The target is a rhodanese domain-containing protein from a Flavobacteriales bacterium.

Target sequence: MEISAQTLKDYILKGKNFQLIDIRENYEFEAYNIGGINIPMDEVMTNLHLLDFKKPIVFCCTEGLKSKALINILNRKIENSTLYSLKGGIMNYYEEFEI

Starting antibody Fv, numbered sequentially along each chain: VH: EVQLVESGGGLIQPGGSLRLSCVVSGFPIRDAIMSWIRQAPGKGLEWVSVIISESVTDYADSVKGRFTISRDSSQNTLYLQMNSLRAEDTAVYYCARVYDDGSAWGQGTLVTVSS VL: DIQMTQSPSPLSASVGDRVTITCQASQDVSDDLNWYQQKPGKAPKLLIHDGSKLAAGVPSRFSGSGSGTDFTFTISSLQPEDIATYYCQQQRYFPWTFGGGTKVEIK

Predicted complex (target, then binder):
Amino acid sequence: MEISAQTLKDYILKGKNFQLIDIRENYEFEAYNIGGINIPMDEVMTNLHLLDFKKPIVFCCTEGLKSKALINILNRKIENSTLYSLKGGIMNYYEEFEI
Amino acid sequence: EVQLVESGGGLIQPGGSLRLSCVVSGFPIRDAIMSWIRQAPGKGLEWVSVIISESVTDYADSVKGRFTISRDSSQNTLYLQMNSLRAEDTAVYYCARVYDDGSAWGQGTLVTVSS
Amino acid sequence: DIQMTQSPSPLSASVGDRVTITCQASQDVSDDLNWYQQKPGKAPKLLIHDGSKLAAGVPSRFSGSGSGTDFTFTISSLQPEDIATYYCQQQRYFPWTFGGGTKVEIK
């Protein structure tokens, strides 16, 4: 499933119970981010223990393409999860709310 | 200009192995989501595999455990290692950039698995 | 696995006709549906993504609509170069699955 930048902003502002996972490289996350936990894409499969599949998880990357593909792969491996990809990624979120 | 050029297809006996290559130009493969899709002669399209990153891949159930997708970002090349080939693997194999509104497919390479 | 059912197949029409192809998914795929054109001996070409969005460089006579389980692909005025087989494909769940194809022919 995809989630819009506006919906994600509302989740953050209202303190909704969810995880935000940024799958970009650490140097990209350190340069700027919208919060959450940074787990670079190549480390996701070896760090599944950091994910709480009992609550909604929003994955984000630069443009939203890799995070969309990632949730499709995870949906085959993890039953009964609620996984979202940030539509348009961090770049779209920045353009909508930080400019 | 985006180009995807597959190679490595051919005639192989059942149980054999082949490695397909897809040389990419026009974009860095490390930034793309890449896939293999196949088409048996006279039939429709079947998804085979996807690679998002070096450690994040997936496969159709019919090829899982026999095929391995990989890439070499320094050579801008996608690979499909095909082992334990079966007659039902006979198809034209396409590499493609996916999840993109300007996505492109190569022209394909024919793999024939026959005695 | 999600079954994709296309109709009609095949389809014959005249140049200038409006052509309509439907695609039904066995489960809700939201708007994660693509349409491809494949000419004989050629690779598939993406025409429509996300149910209704025109891919880069694709002529505006091609369009898509629908969401959920029922999707429609339309060629507003059939041209001779549109002779091809058209496939729908859902991109919401792995394994990605394709429709059986609709071969469009000129009368």

All structures and binding effects here are computational predictions, not experimental measurements.

## Trial 1

What happens when the starting design, our first baseline, takes VH I33→L, I52→L and D58→P with VL R92→K?

Prediction: Affinity is much lower, and the baseline stays. The variant has no reliable docked position. The original VH side chains rest on target residues: I33 on L65 and K66, I52 on M41, K66, A69 and I73, and D58 on I73 and R76. Proline cannot keep the salt bridge to R76, but no single mutation can be blamed.

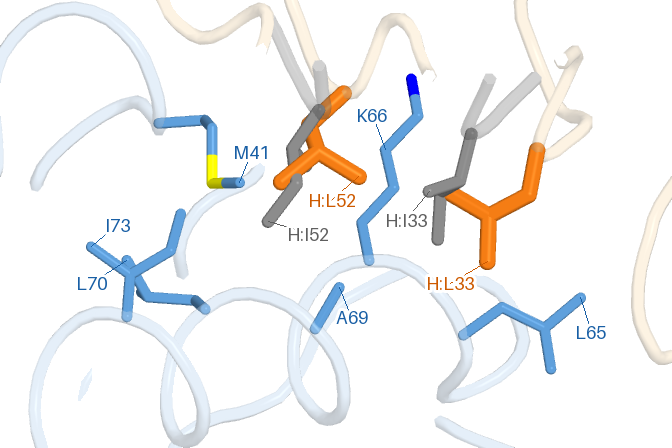
VH I52→L and I33→L near target M41, L65, K66, A69 and I73, with old side chains gray, new ones orange and target residues blue. Here and below, any dashes link polar atoms that lie close in one sampled model; a bond that most other predictions lack is treated as absent in the text.

## Trial 2

Does shortening an acid in CDR-H2, VH E54→D, matter?

Prediction: The mutation is harmless but brings no gain, so it is not kept. Both residues hydrogen-bond to target D42 through their backbone, which may explain why length matters little.

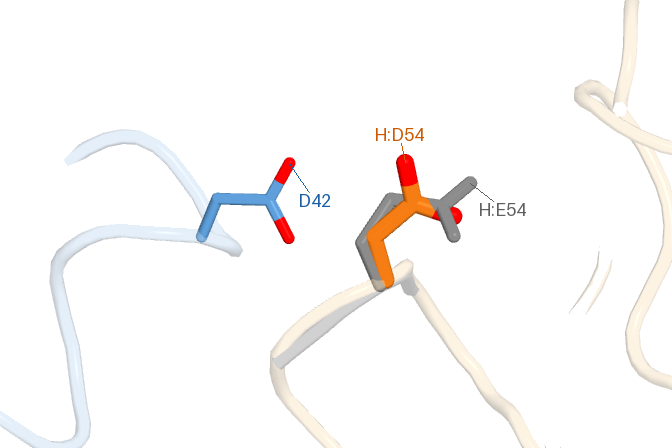
VH E54→D beside target D42.

## Trial 3

What does VH I52→L do alone?

Prediction: Affinity is higher, and this becomes the baseline. Leucine keeps target M41, A69 and I73 while trading K66 for L70, and VH S53 now nestles against target D42. Branching farther from the backbone probably suits this hydrophobic, helical patch.

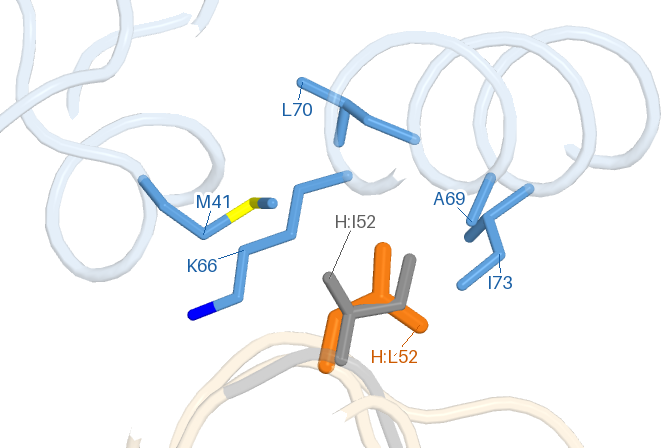
VH I52→L among target M41, K66, A69, L70 and I73.

## Trial 4

How does VH S53→A fare with VL F94→Y and P95→L?

Prediction: The set is expected to hurt badly and is dropped. Alanine lacks the hydroxyl that bonds to target D42. VL Y94 lies against target A69 and N72, giving up phenylalanine's contacts with I73 and R76, and VH Y99 loses its hold on target A69 and N72. Target R76 gains packing from VL L95 and a salt bridge from VL D1, apparently too little compensation.

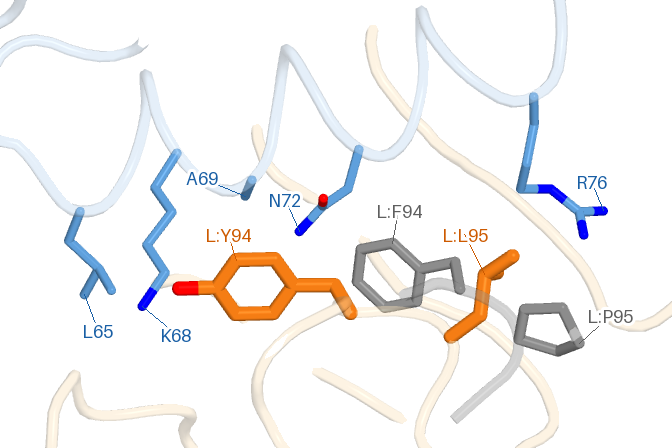
VL F94→Y and P95→L near target A69, N72 and R76, with the old binder laid onto the new pose.

## Trial 5

What if VH S53→A comes instead with VH D58→G and VL D32→T?

Prediction: Affinity falls far below the baseline, which stands. Two salt bridges disappear, from VH D58 to target R76 and from VL D32 to target K68. VH positions 53 and 55 also lose hydrogen bonds to target D42. Weakening three polar sites together plausibly explains the drop.

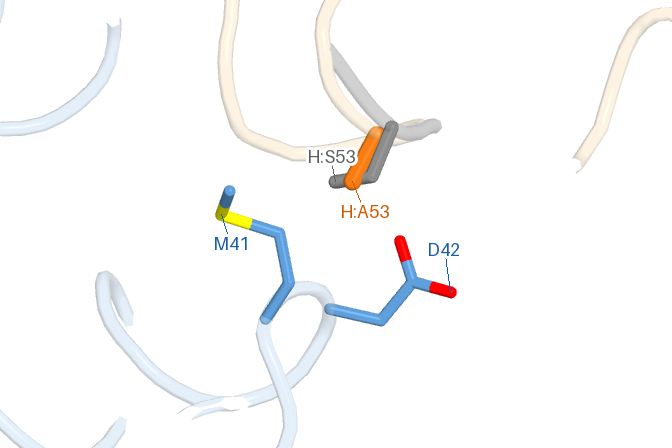
VH S53→A beside target M41 and D42.

## Trial 6

What follows from VH D31→G, V50→L, L52→R and S53→E?

Prediction: These are very harmful together and are discarded. No dependable pose emerges, so explanations are tentative. VH D31 and V50 only graze the target in the baseline. Arginine, however, would bring charge to the hydrophobic patch under VH L52, and glutamate would face another acid, target D42.

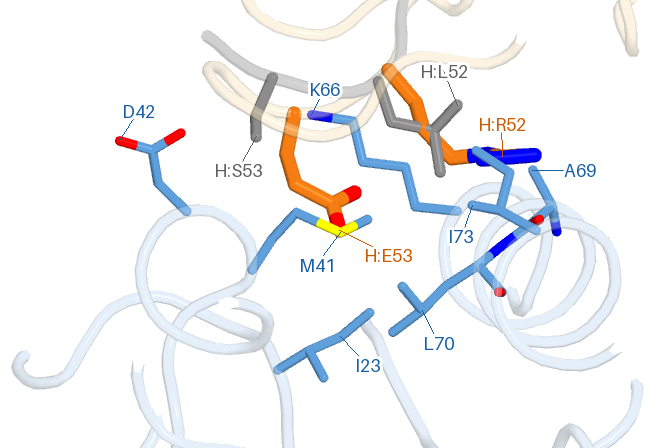
VH L52→R and S53→E near target M41, D42, L70 and I73, with the variant laid onto the earlier pose.

## Trial 7

Where do VH E54→L and D58→P lead alongside VL D32→Y and F94→L?

Prediction: Affinity is far lower, leaving the baseline in place. The model cannot settle how this variant docks. As in trial 5, the acids that pair with target R76 and K68 are both gone, a likely cost that obscures what the two leucines do.

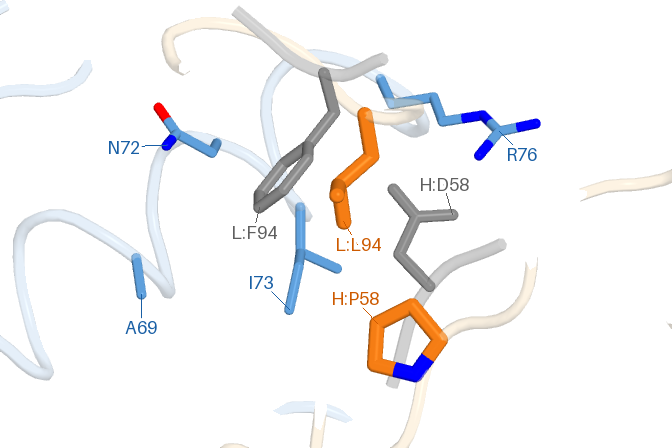
VL F94→L and VH D58→P near target N72, I73 and R76.

## Trial 8

And if VL F94→L is combined with VL R92→Q and VH E54→D?

Prediction: The combination is expected to help, and all three mutations enter the baseline. VL L94 covers target N72, I73 and R76 as phenylalanine did, but its backbone hydrogen bond moves from R76 to N72. VL Q92 retains a backbone bond to target N72, while VH Y99 loses its own bond there. VH D54 still bonds to target D42 despite their like charges. Since it was neutral in trial 2, the gain may come from CDR-L3.

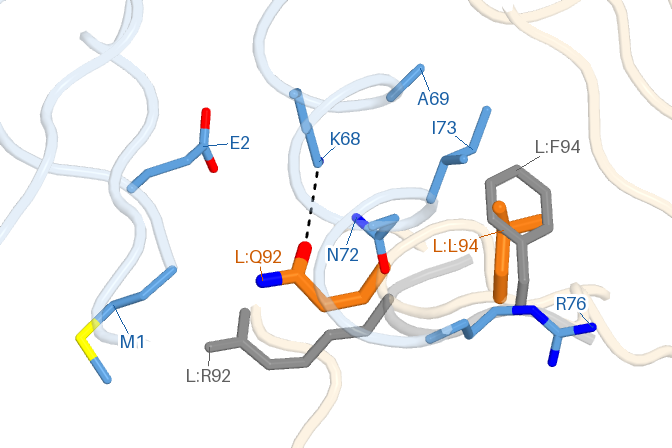
VL F94→L and R92→Q near target K68, N72, I73 and R76.

## Trial 9

What is the effect of VH V50→L with VL D32→Y and Q92→F?

Prediction: Affinity is lower, so none is retained. VH L50 packs more fully against target I73, and VL Y32 touches target K68 and hydrogen-bonds to E2. Yet the salt bridge to K68 is lost, as is the backbone bond from VL position 92 to target N72. Those polar links may be worth more than the added packing.

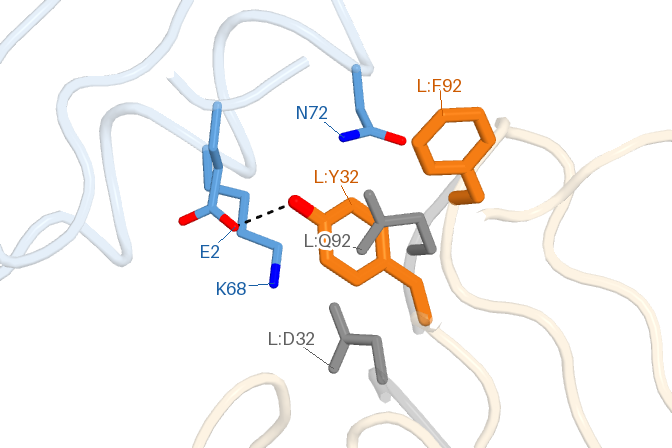
VL D32→Y and Q92→F near target E2, K68 and N72.

## Trial 10

What about a single mutation in CDR-L3, VL P95→Q?

Prediction: It is severely harmful, and proline stays. Proline only brushes target R76, and glutamine makes no lasting contact. Still, the binder shifts: VH R30, VH I33 and VL Q92 lose contacts with target K66, L65 and N72, respectively. Proline's ring probably holds the loop in shape, which also fits trial 4.

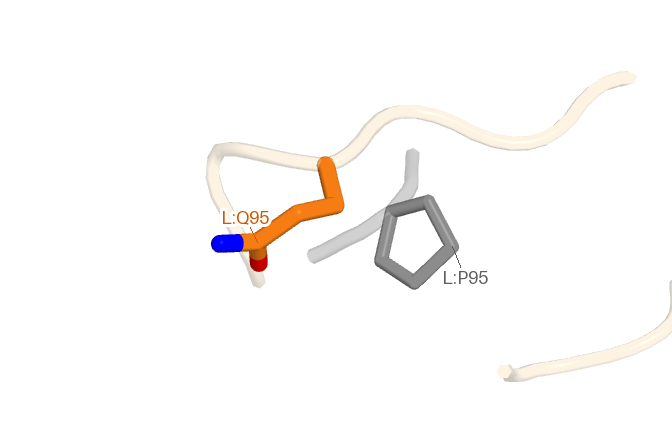
VL P95→Q with the old binder laid onto the new pose and no target residue near enough to draw.

## Trial 11

How do VH V98→I, Y99→S and D100→K in CDR-H3 fare with VL Q91→L?

Prediction: Affinity rises, and the four join the baseline. VH K100 reaches target E63, where aspartate had no stable contact. The contact is packing rather than a salt bridge, though a positive charge plausibly suits that acidic neighbor. A backbone bond to target K66 passes from VH R30 to L52. VH S99 gives up most of tyrosine's contact with target L65, VH I98 stays off the interface, and VL position 91 still just skims target K68. Individual contributions remain unknown.

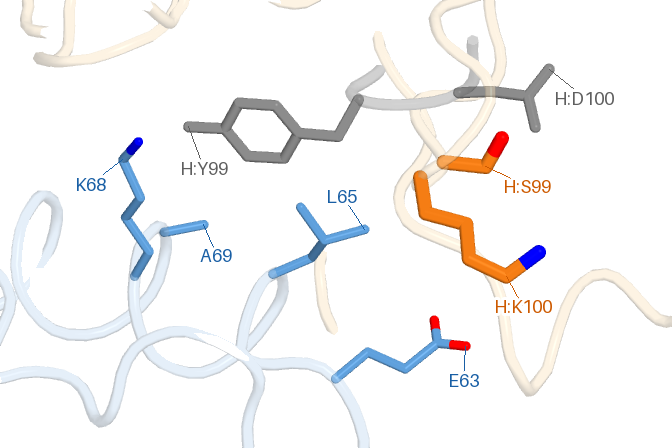
VH Y99→S and D100→K near target E63 and L65.

## Trial 12

What comes of VH S55→G, T57→A and K100→R?

Prediction: They are expected to hurt and are set aside. Arginine lies on target L65 instead of E63, while VH position 57 stays peripheral. Glycine loses serine's hydrogen bonds to target D42, and the backbone bonds from VH L52 and D54 vanish too. A more flexible CDR-H2 could be responsible, as could the departure from E63.

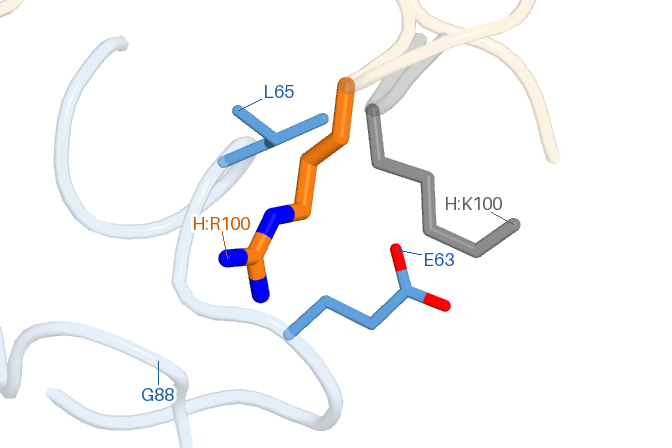
VH K100→R near target E63 and L65.

## Trial 13

How does the baseline respond to VH I33→F, V50→T, S55→T and S99→D?

Prediction: Affinity drops sharply, and the variant is rejected. Phenylalanine adds contact with target A69, but VH T50 and D99 make no consistent contact. VH T55 keeps just the bond to the backbone of target D42. VH L52 and D54 again lose their backbone bonds, and VH S53 its packing, suggesting that CDR-H2 sits less well.

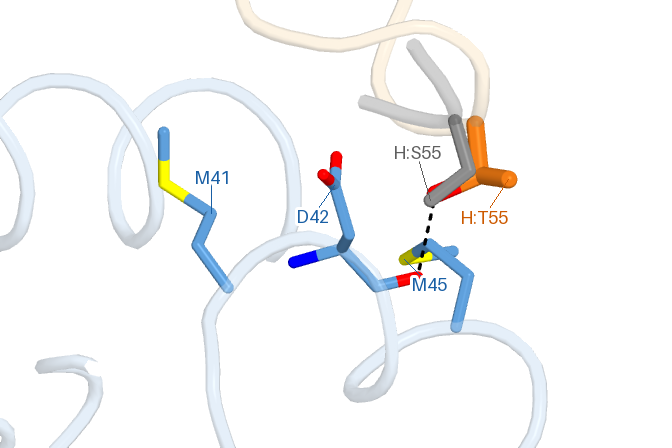
VH S55→T near target M41, D42 and M45.

## Trial 14

What does VH S55→L do with no other mutation?

Prediction: It is harmless, with about equal affinity, and the baseline keeps serine. Leucine loses the hydrogen bonds to target D42 and only lightly touches D42 and M45. Those bonds therefore look dispensable, and losing them is unlikely to explain trials 5, 12 and 13 by itself.

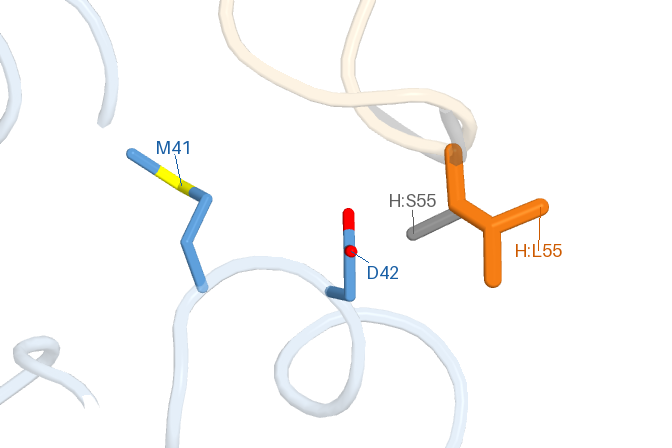
VH S55→L beside target M41 and D42.

## Trial 15

What results from VH I33→L with VL L91→G, Q92→R and Y93→N?

Prediction: Affinity is lower, so the baseline holds. VH L33 keeps target L65 but loses K66, which now has the like-charged VH R71 nearby. VL R92 lacks the hydrogen bonds that glutamine makes to target K68 and N72 in this baseline, while VL positions 91 and 93 remain marginal contacts. Either the lost packing or the lost bonds could matter.

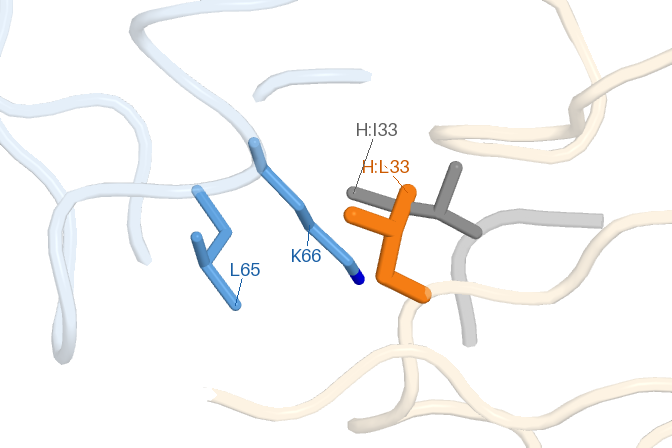
VH I33→L beside target L65 and K66.

## Trial 16

What does swapping an acid for a hydrophobic residue, VH D58→L, do?

Prediction: It is expected to hurt greatly, and aspartate stays. No trustworthy pose remains. Aspartate both packs against target I73 and R76 and forms a salt bridge with R76, which leucine cannot do. That charge pair is probably an anchor, consistent with the proline and glycine variants of trials 1, 5 and 7.

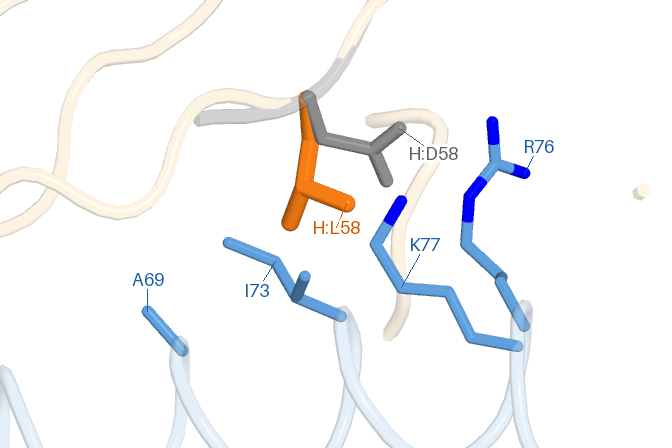
VH D58→L near target I73, R76 and K77, with the variant laid onto the earlier pose.

## What the predictions favor

The best design comes from trial 11, with a confidently modelled interface and much higher predicted affinity than the start. It carries VH I52→L, E54→D, V98→I, Y99→S and D100→K, plus VL Q91→L, R92→Q and F94→L.

Final sequence: VH: EVQLVESGGGLIQPGGSLRLSCVVSGFPIRDAIMSWIRQAPGKGLEWVSVILSDSVTDYADSVKGRFTISRDSSQNTLYLQMNSLRAEDTAVYYCARISKDGSAWGQGTLVTVSS VL: DIQMTQSPSPLSASVGDRVTITCQASQDVSDDLNWYQQKPGKAPKLLIHDGSKLAAGVPSRFSGSGSGTDFTFTISSLQPEDIATYYCQQLQYLPWTFGGGTKVEIK

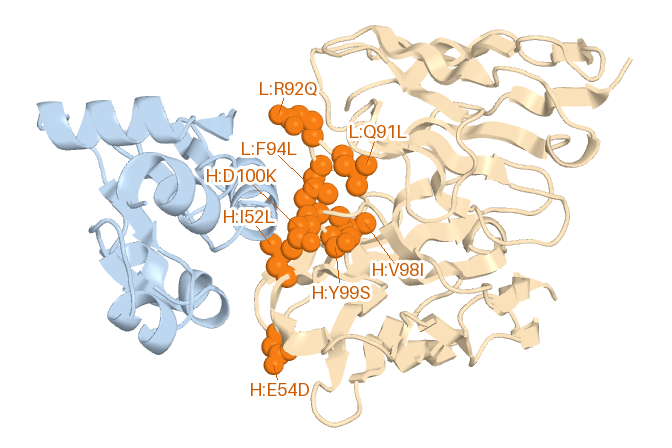
The final complex, with the target pale blue, the binder pale orange and side chains that differ from the start as orange spheres.

The predictions favor leucine at VH 52 against target M41, A69, L70 and I73, aspartate at VH 58 opposite target R76, and proline at VL 95, probably for loop shape. Single mutations support each.

Evidence from combined mutations is less direct. It favors VH I33 on target L65 and K66, the small hydroxyl of VH S53 at target D42, and VH K100 beside target E63. It also favors the acid VL D32 at target K68, with polar VL Q92 and hydrophobic VL L94 meeting target N72. VH 54 accepts either acid, and VH 55 tolerates leucine.

The changes to avoid are removing the acid at VH 58 or the proline at VL 95 and, less certainly, charging the hydrophobic patch, placing an acid at VH 53, or trading the salt bridge to target K68 for bulk.